A binder for this site has to cover a mixed surface: an exposed aromatic ring sits among charged and polar side chains on a helix, with loops and strands alongside. Burying the ring can pay, but any charge buried with it needs a partner. The target is a bacterial acyl-CoA thioesterase of the YbgC/FadM family, and the binder is a nanobody, numbered sequentially along its chain. Every structure and outcome here comes from computation, and none from an assay.

Target sequence: MQIRVYYEDTDTGGIVYHSNYLNFCERARSETFFQKGLSPDMPTGGFVVKKIIANYLKPAKLGDLLDVKSSLKQIKAASFILIQSVYKDDIKLFEAEIILAYINREGHPQKIEDELKEIIVSLFDG

Starting nanobody: EVQLVESGGGLVQAGGSLRLSCAASGRTSSLYLMGWFRQAPGKERTFVARIRWDDGYTYYADSVKGRFTISRDNAKNTVYLQMNSLKPEDTAIYYCAALDRSRVVIGSLYWGQGTQVTVSS

Structure prediction before any mutation:
């Protein structure tokens, strides 16, 4: 999934502000879920980020064209784990392990039923 | 709320072309993605193509790559699906869908009513 770096993504020096890599990752997840006719925020609940382990390898700059790649690391009873990476010209700039918890509309953890697990596998394990 | 209205469906012979349109109206300022899905008789709805509203980045299902082209006209709040080299297997009800950027709105994916495309052999 490609993203152009615009001025609003950068600090005053034209370097992508560190939190915006996570926004790029979130956009990639949303675009991927769309392929199954789903939003990340479903009527039964949604996925929220529980934990992020991020590595900032090289900076992205204003005007860069980035490629965000997502892969499934693990799927658990009430969560799943993605590895999301940001590239420019086949050079990895950023990588994160992202734990996404499935919560109901009251904010409590809920089981990912088998049908939803199959959707997650089909979207991200390919 | 966003309303989506598809048009351009119809009957076409195999090898032919058809162009679908989907006009968005209502609260369109937060649109992030628009796209097309299709549902063949007795089958589940499947993804066809999507376009990112802001920059026009496109993505296609493998079954339509090279034959179908999605495009947008931001001024008209309209997305198009140009379908070339049509096959009988492309026969389906085609649905327009949109994703809103509002992160506080659960279930912000919008659907149109659908338009029938029939490809005869």
């Amino acid at each position: 999934m490609q993203i152009r770096v615009y001025y609003e993504d950068t600090d005053t020096g034209g370097i992508v502000y560190h939190s915006n890599y996570l926004n790029f990752c979130e956009r990639a997840r949303s675009e991927t879920f769309f392929q199954k006719g789903l939003s990340p925020d479903m009527p039964t609940g949604g996925f929220v980020v529980k934990k992020i382990i991020a590595n900032y390898l090289k900076p992205a700059k204003l005007g860069d064209l980035l490629d965000v790649k997502s892969s499934l690391k693990q799927i658990k009873a009430a969560s799943f784990i993605l590895i999301q990476s940001v590239y420019k010209d086949d050079i990895k700039l950023f990588e994160a392990e992202i734990i996404l918890a499935y919560i109901n509309r009251e904010g409590h953890p809920q089981k990912i039923e088998d049908e939803l697990k199959e959707i997650i596998v089909s979207l991200f394990d390919g | 709320e966003v309303q989506l209205v598809e048009s351009g469906g119809g009957l076409v012979q195999a090898g032919g072309s058809l162009r679908l349109s989907c006009a968005a109206s209502g609260r369109t300022s937060s649109l992030y993605l628009m796209g097309w899905f299709r549902q063949a008789p007795g089958k589940e709805r499947t993804f066809v193509a999507r376009i990112r509203w802001d920059d026009g980045y496109t993505y296609y299902a493998d079954s339509v790559k090279g034959r179908f082209t999605i495009s947008r006209d931001n001024a008209k709040n309209t997305v198009y699906l140009q379908m070339n080299s049509l096959k009988p297997e492309d026969t389906a009800i085609y649905y327009c869908a949109a994703l809103d950027r509002s992160r506080v709105v659960i279930g912000s994916l919008y659907w149109g009513q659908g338009t029938q495309v029939t490809v005869s052999s």

In the starting model, the nanobody surrounds target F34 with nonpolar side chains and pairs R50 and R52 with target E31. This design is the current lead until a variant surpasses it.

## Variant 1: A97→M

The nanobody's A97, in CDR3, rests against target F34. A97→M greatly weakens predicted binding, and alanine stays. The model finds no reliable placement for the nanobody, perhaps because methionine overfills a space sized for a methyl group.

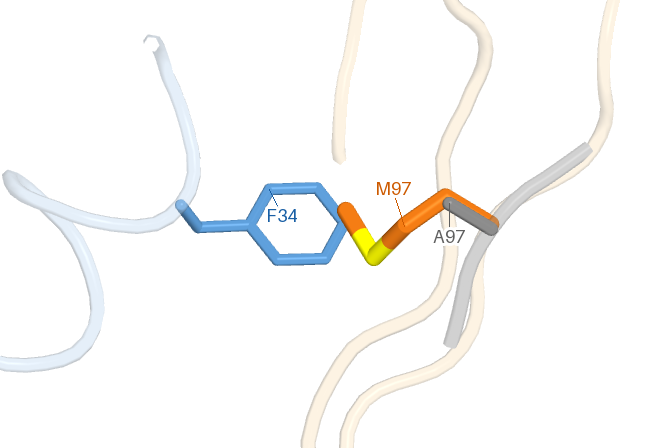
A97→M overlaid on the earlier pose near target F34, with the old side chain gray, the new one orange and target residues blue. Throughout, dashed lines are the polar contacts of just the one model drawn; some don't hold up in repeat predictions, and the text doesn't count them.

## Variant 2: G107→P

G107 in CDR3 only grazes target S39 and D41. With G107→P, predicted affinity is similar to the current lead's, so the edit is set aside. Proline lies against target P40 and its backbone hydrogen-bonds to target S39, but these contacts bring no evident benefit here.

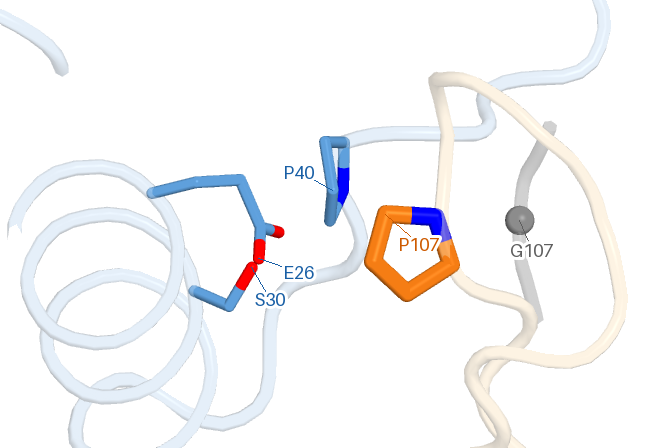
G107→P with target E26, S30 and P40, the old binder overlaid on the new pose.

## Variant 3: L33→G

L33 in CDR1 leans on target E31 and F34. Computed binding after L33→G is sharply reduced, and leucine is kept. No dependable pose emerges; removing the side chain probably uncovers part of the target's aromatic ring.

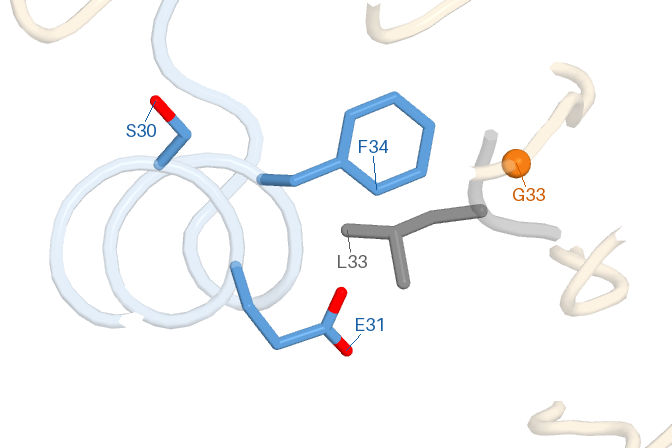
L33→G beside target S30, E31 and F34.

## Variant 4: I106→N

I106 in CDR3 sits against target D41. Given I106→N, the model expects improved binding, and this variant becomes the current lead. Asparagine only brushes D41, and nanobody F47 loses contact with target F34. The contacts do not explain the gain, though an amide may suit a carboxylate's surroundings better than a hydrocarbon does.

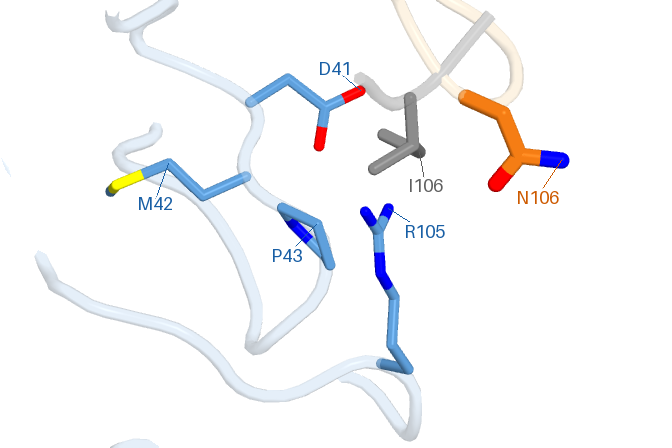
I106→N with target D41, M42, P43 and R105.

## Variant 5: D55→H

D55 in CDR2 contacts target Y6. D55→H substantially weakens modelled binding and is not adopted. The complex has no trustworthy pose, so the cause is unclear.

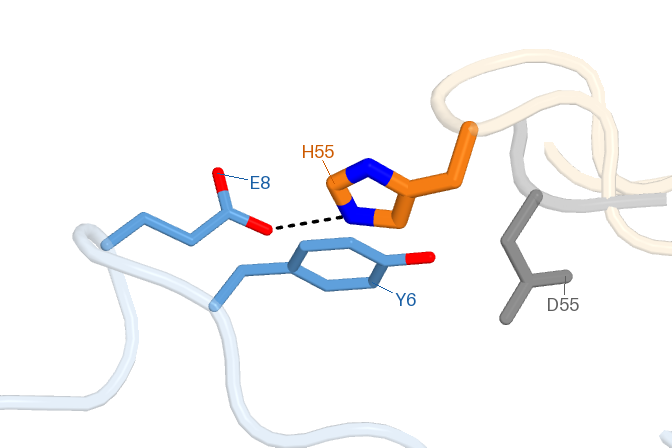
D55→H near target Y6 and E8.

## Variant 6: Y32→M, D55→H, R103→G

Y32 in CDR1 touches target R27 and E31, hydrogen-bonding to the latter. D55 meets target Y6, while R103 in CDR3 has no consistent partner. With all three edited, predicted affinity is lower, and the current lead stands.

M32 skims target E26 and S30, H55 touches Y6, and G103 makes no lasting contact. Hydrogen bonds to target Q35 and Q2 disappear, and nanobody R52 approaches the like-charged target R27. These shifts may contribute, but no single edit can be blamed.

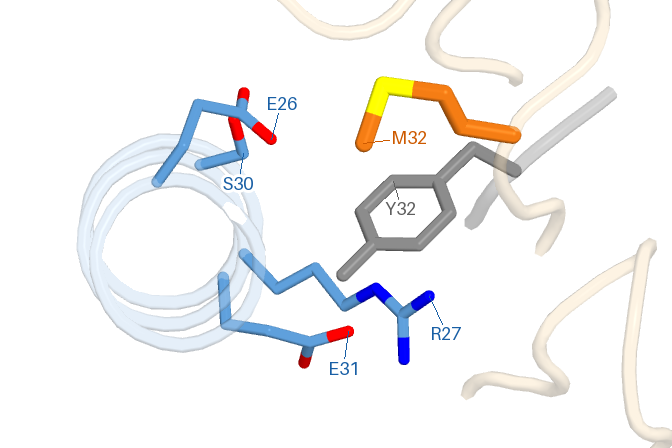
Y32→M with target E26, R27, S30 and E31.

## Variant 7: V105→H

V105 in CDR3 has no persistent contact with the target. Predicted binding after V105→H is greatly reduced, so valine remains. No credible pose results, and lost contacts cannot explain why; the larger, polar ring may disturb the loop.

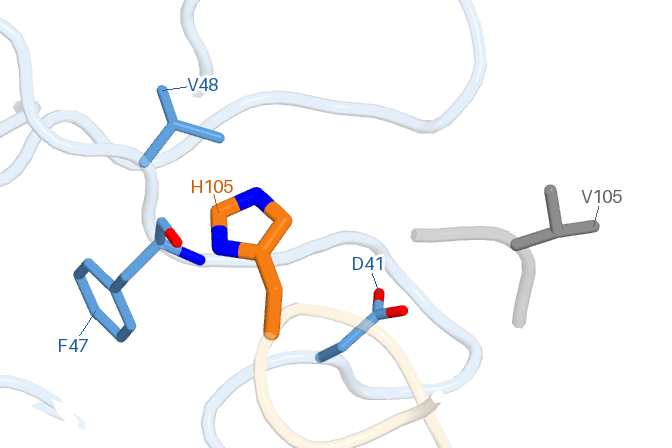
V105→H overlaid on the earlier pose near target D41, F47 and V48.

## Variant 8: R101→N

R101 in CDR3 lies close to another positive charge, target R27. Given R101→N, the model expects severely diminished binding, and arginine is retained. The nanobody no longer docks convincingly. Arginine may contribute something that outweighs the apparent repulsion.

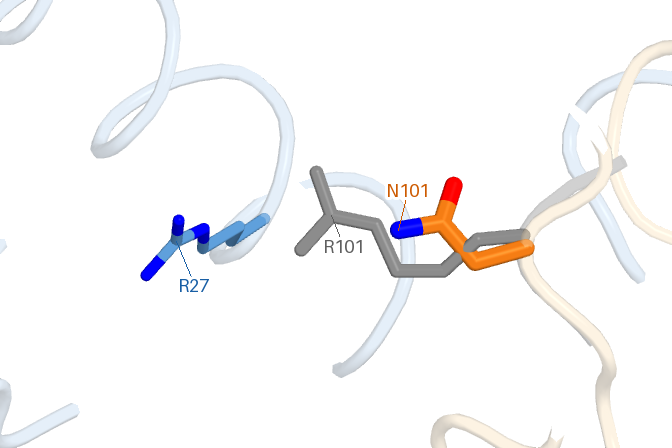
R101→N overlaid on the earlier pose beside target R27.

## Variant 9: D55→H, Y57→D, R103→G

In CDR2, D55 touches target Y6 and Y57 touches target Q2; R103 still lacks a regular partner. Together, these edits improve predicted binding, and all three enter the current lead.

H55 and D57 both contact target Y6, with hydrogen bonds from H55 to target E8 and from D57 to Y6. G103 remains unengaged. N106 gains a hydrogen bond to the backbone of target F47, while Y32 lets go of target E31. Since D55→H fared poorly alone and in variant 6, histidine seems to depend on its company, plausibly D57.

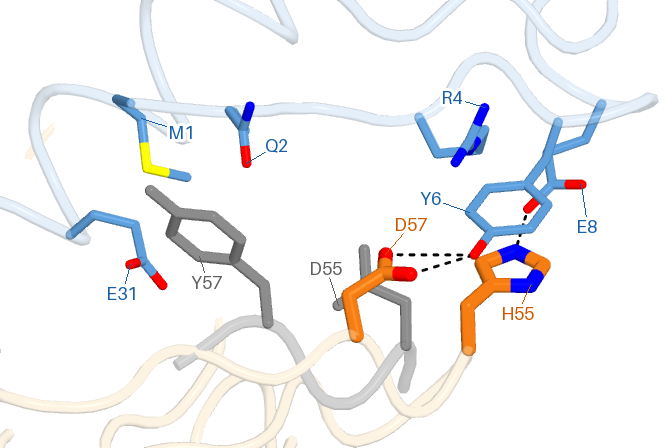
Y57→D and D55→H with target M1, Q2, R4, Y6, E8 and E31.

## Variant 10: S108→Y

S108 in CDR3 hydrogen-bonds to target D41. With S108→Y, computed affinity is far below the current lead's, and serine stays. Tyrosine touches D41 without bonding to it, and N106 loses its bond to the target backbone. The bulky ring probably displaces this stretch of loop.

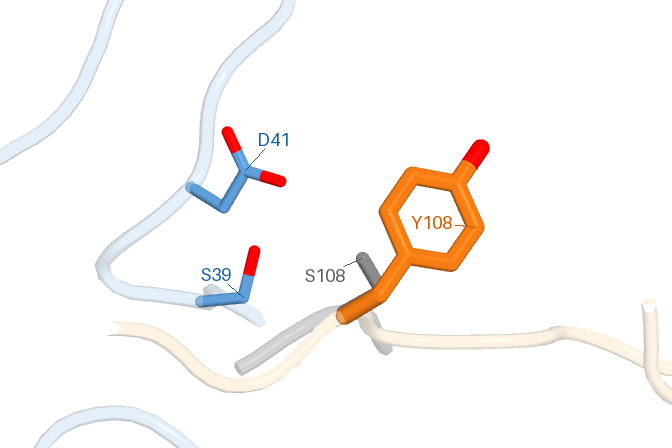
S108→Y beside target S39 and D41.

## Variant 11: N106→I

N106 now hydrogen-bonds to the backbone of target F47. Modelled binding after N106→I is reduced, so asparagine is kept. Isoleucine reaches target P40 but has no polar side-chain group to make that bond. Both directions of this exchange thus favor the amide.

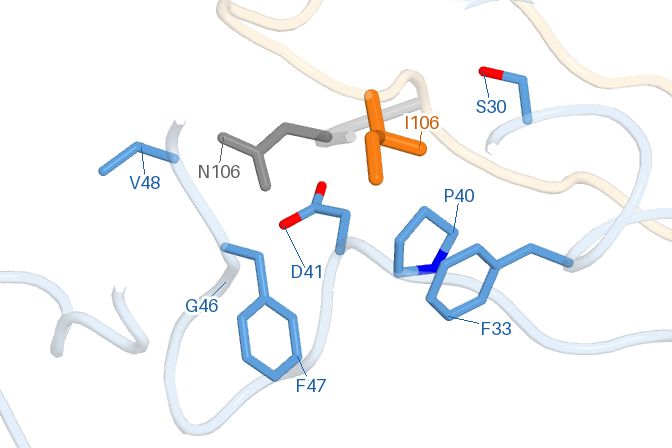
N106→I among target residues including P40, D41, G46, F47 and V48.

## Variant 12: V104→G

V104 in CDR3 makes no sustained target contact. Given V104→G, the model expects essentially unaltered binding, and the edit is left behind. Glycine is equally unengaged, although G107 gains a backbone hydrogen bond to target S39. This valine's side chain appears to contribute little.

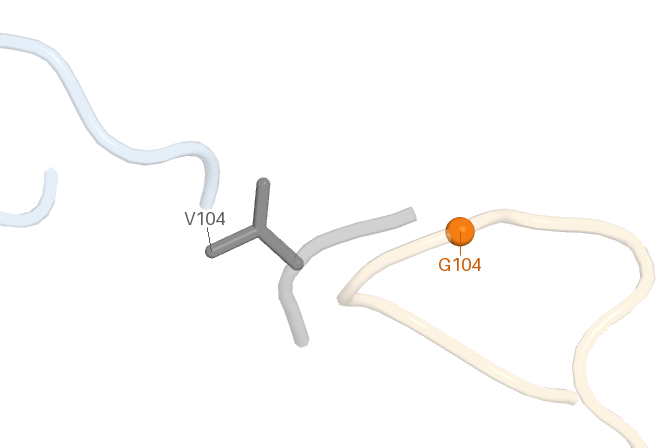
V104→G, with the old binder overlaid on the new pose and no target residue near enough to draw.

## Variant 13: H55→D

H55 contacts target Y6 and E8, hydrogen-bonding to E8. H55→D markedly weakens predicted binding, and histidine remains. Aspartate scarcely reaches Y6 and loses E8; contacts regained by Y32 and R52 do not compensate. With nanobody D54 and D57 nearby, another carboxylate may now put too much negative charge opposite E8.

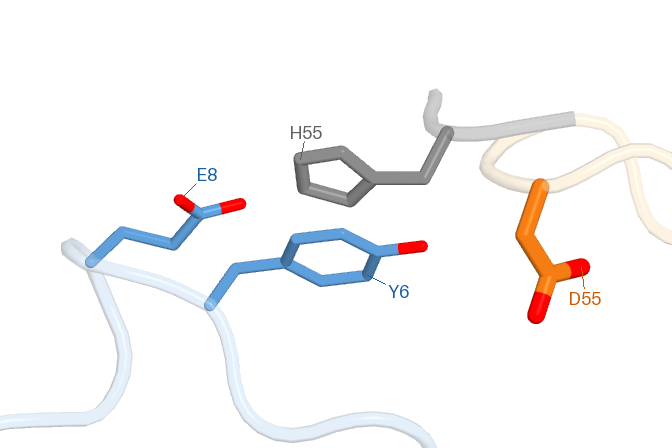
H55→D facing target Y6 and E8.

## Variant 14: L33→R

L33 borders both the acidic target E31 and the aromatic target F34. With L33→R, predicted affinity is much lower, leaving the current lead in place. No pose is well supported. Alongside the glycine result, this suggests that the position needs a medium-sized nonpolar side chain.

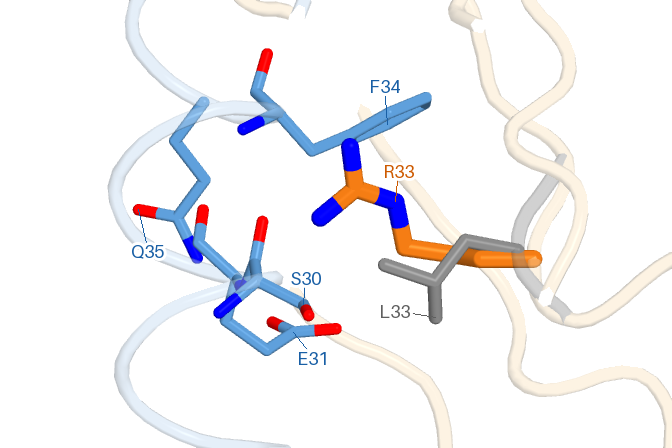
L33→R overlaid on the earlier pose near target S30, E31, F34 and Q35.

## Variant 15: G107→P

G107 now shares a backbone hydrogen bond with the backbone of target D41. Computed binding after G107→P is improved, and proline joins the current lead. It preserves that bond and adds contact with target P40. The same edit was neutral earlier, so proline's rigidity may pay only once the loop already sits in a suitable shape.

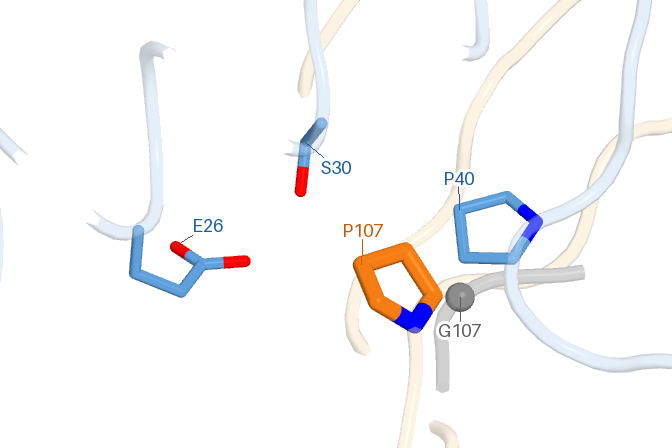
G107→P with target E26, S30 and P40.

## Variant 16: L99→G, N106→S, S108→Y

In CDR3, L99 touches target S30, F34 and P40. N106 touches target P40 and D41 and bonds to the target F47 backbone, while S108 bonds to D41. Given these three edits, the model expects drastically diminished binding, and none is kept. The pose becomes uncertain. S108→Y was already damaging alone, so the other edits' effects cannot be separated.

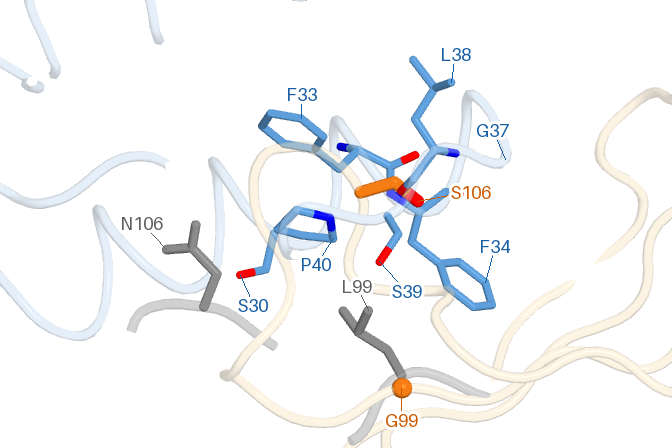
N106→S and L99→G overlaid on the earlier pose near target residues including S30, F34 and P40.

## Variant 17: L109→W

L109 in CDR3 nestles against target F34, G37, L38 and S39, with a backbone hydrogen bond to S39. L109→W strongly weakens predicted binding, so leucine stays. The model cannot settle on a pose, probably because the indole is too large for this enclosed spot.

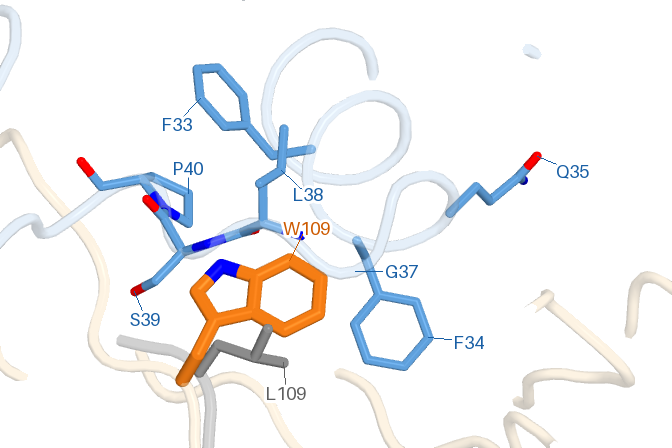
L109→W overlaid on the earlier pose near target residues including F34, G37, L38 and S39.

## Variant 18: Y32→M

Y32 now touches only target R27. With Y32→M, predicted affinity is higher, and the variant becomes the current lead. Methionine just brushes target S30, but R52 gains a salt bridge to target E31, and R101 moves clear of target R27. The benefit looks indirect. Unlike in variant 6, tyrosine has no hydrogen bond to E31 left to lose.

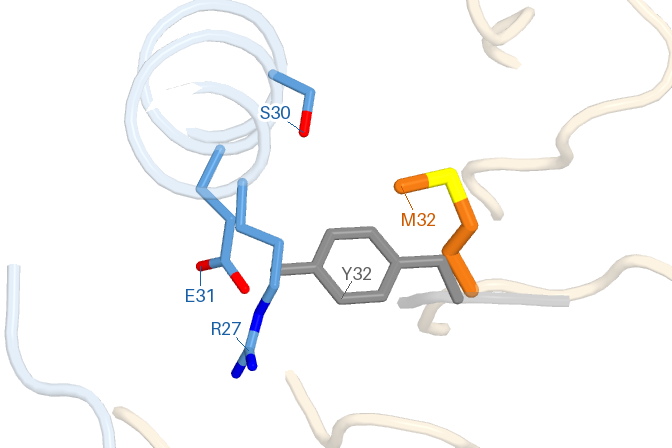
Y32→M with target R27, S30 and E31.

## What the target asks of a binder

The best design carries Y32→M, D55→H, Y57→D, R103→G, I106→N and G107→P. It has a confidently modelled interface and is predicted to bind far better than the starting nanobody.

Final nanobody: EVQLVESGGGLVQAGGSLRLSCAASGRTSSLMLMGWFRQAPGKERTFVARIRWDHGDTYYADSVKGRFTISRDNAKNTVYLQMNSLKPEDTAIYYCAALDRSGVVNPSLYWGQGTQVTVSS

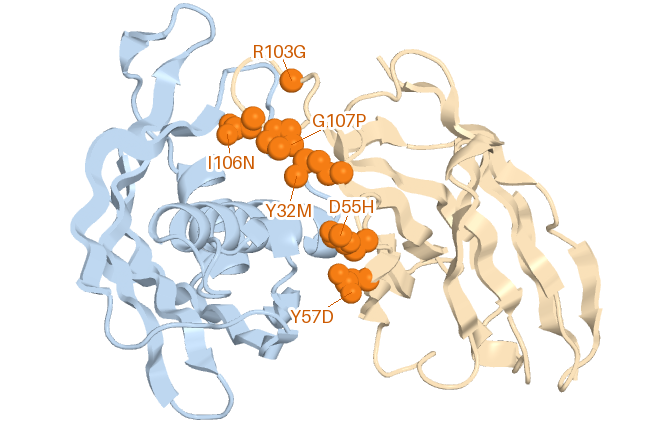
The final complex, with the target pale blue, the binder pale orange and side chains that differ from the start shown as orange spheres.

The predictions favor a close-fitting nonpolar cradle for target F34, built from nanobody L33, F37, F47, A97, L99 and L109. Alanine suits position 97, and leucine suits 33 and 109. Around this core, the final model pairs arginines with the target's acids: R50 and R52 with E31, and R101 with E26.

Along target S39 to D41, the predictions favor a small hydrogen-bonding serine at 108, proline at 107 and an asparagine at 106 that reaches the target backbone. At target Y6 and E8, they favor H55 accompanied by D57. Methionine helps at 32 once those residues are in place.

They disfavor extra bulk at nanobody positions 97, 105, 108 and 109, glycine or arginine at 33, asparagine at 101, and aspartate at 55 when 57 is also acidic. Because the outcomes at 32, 55 and 107 vary with the rest of the sequence, an edit that disappoints once can deserve another look after its neighbors change.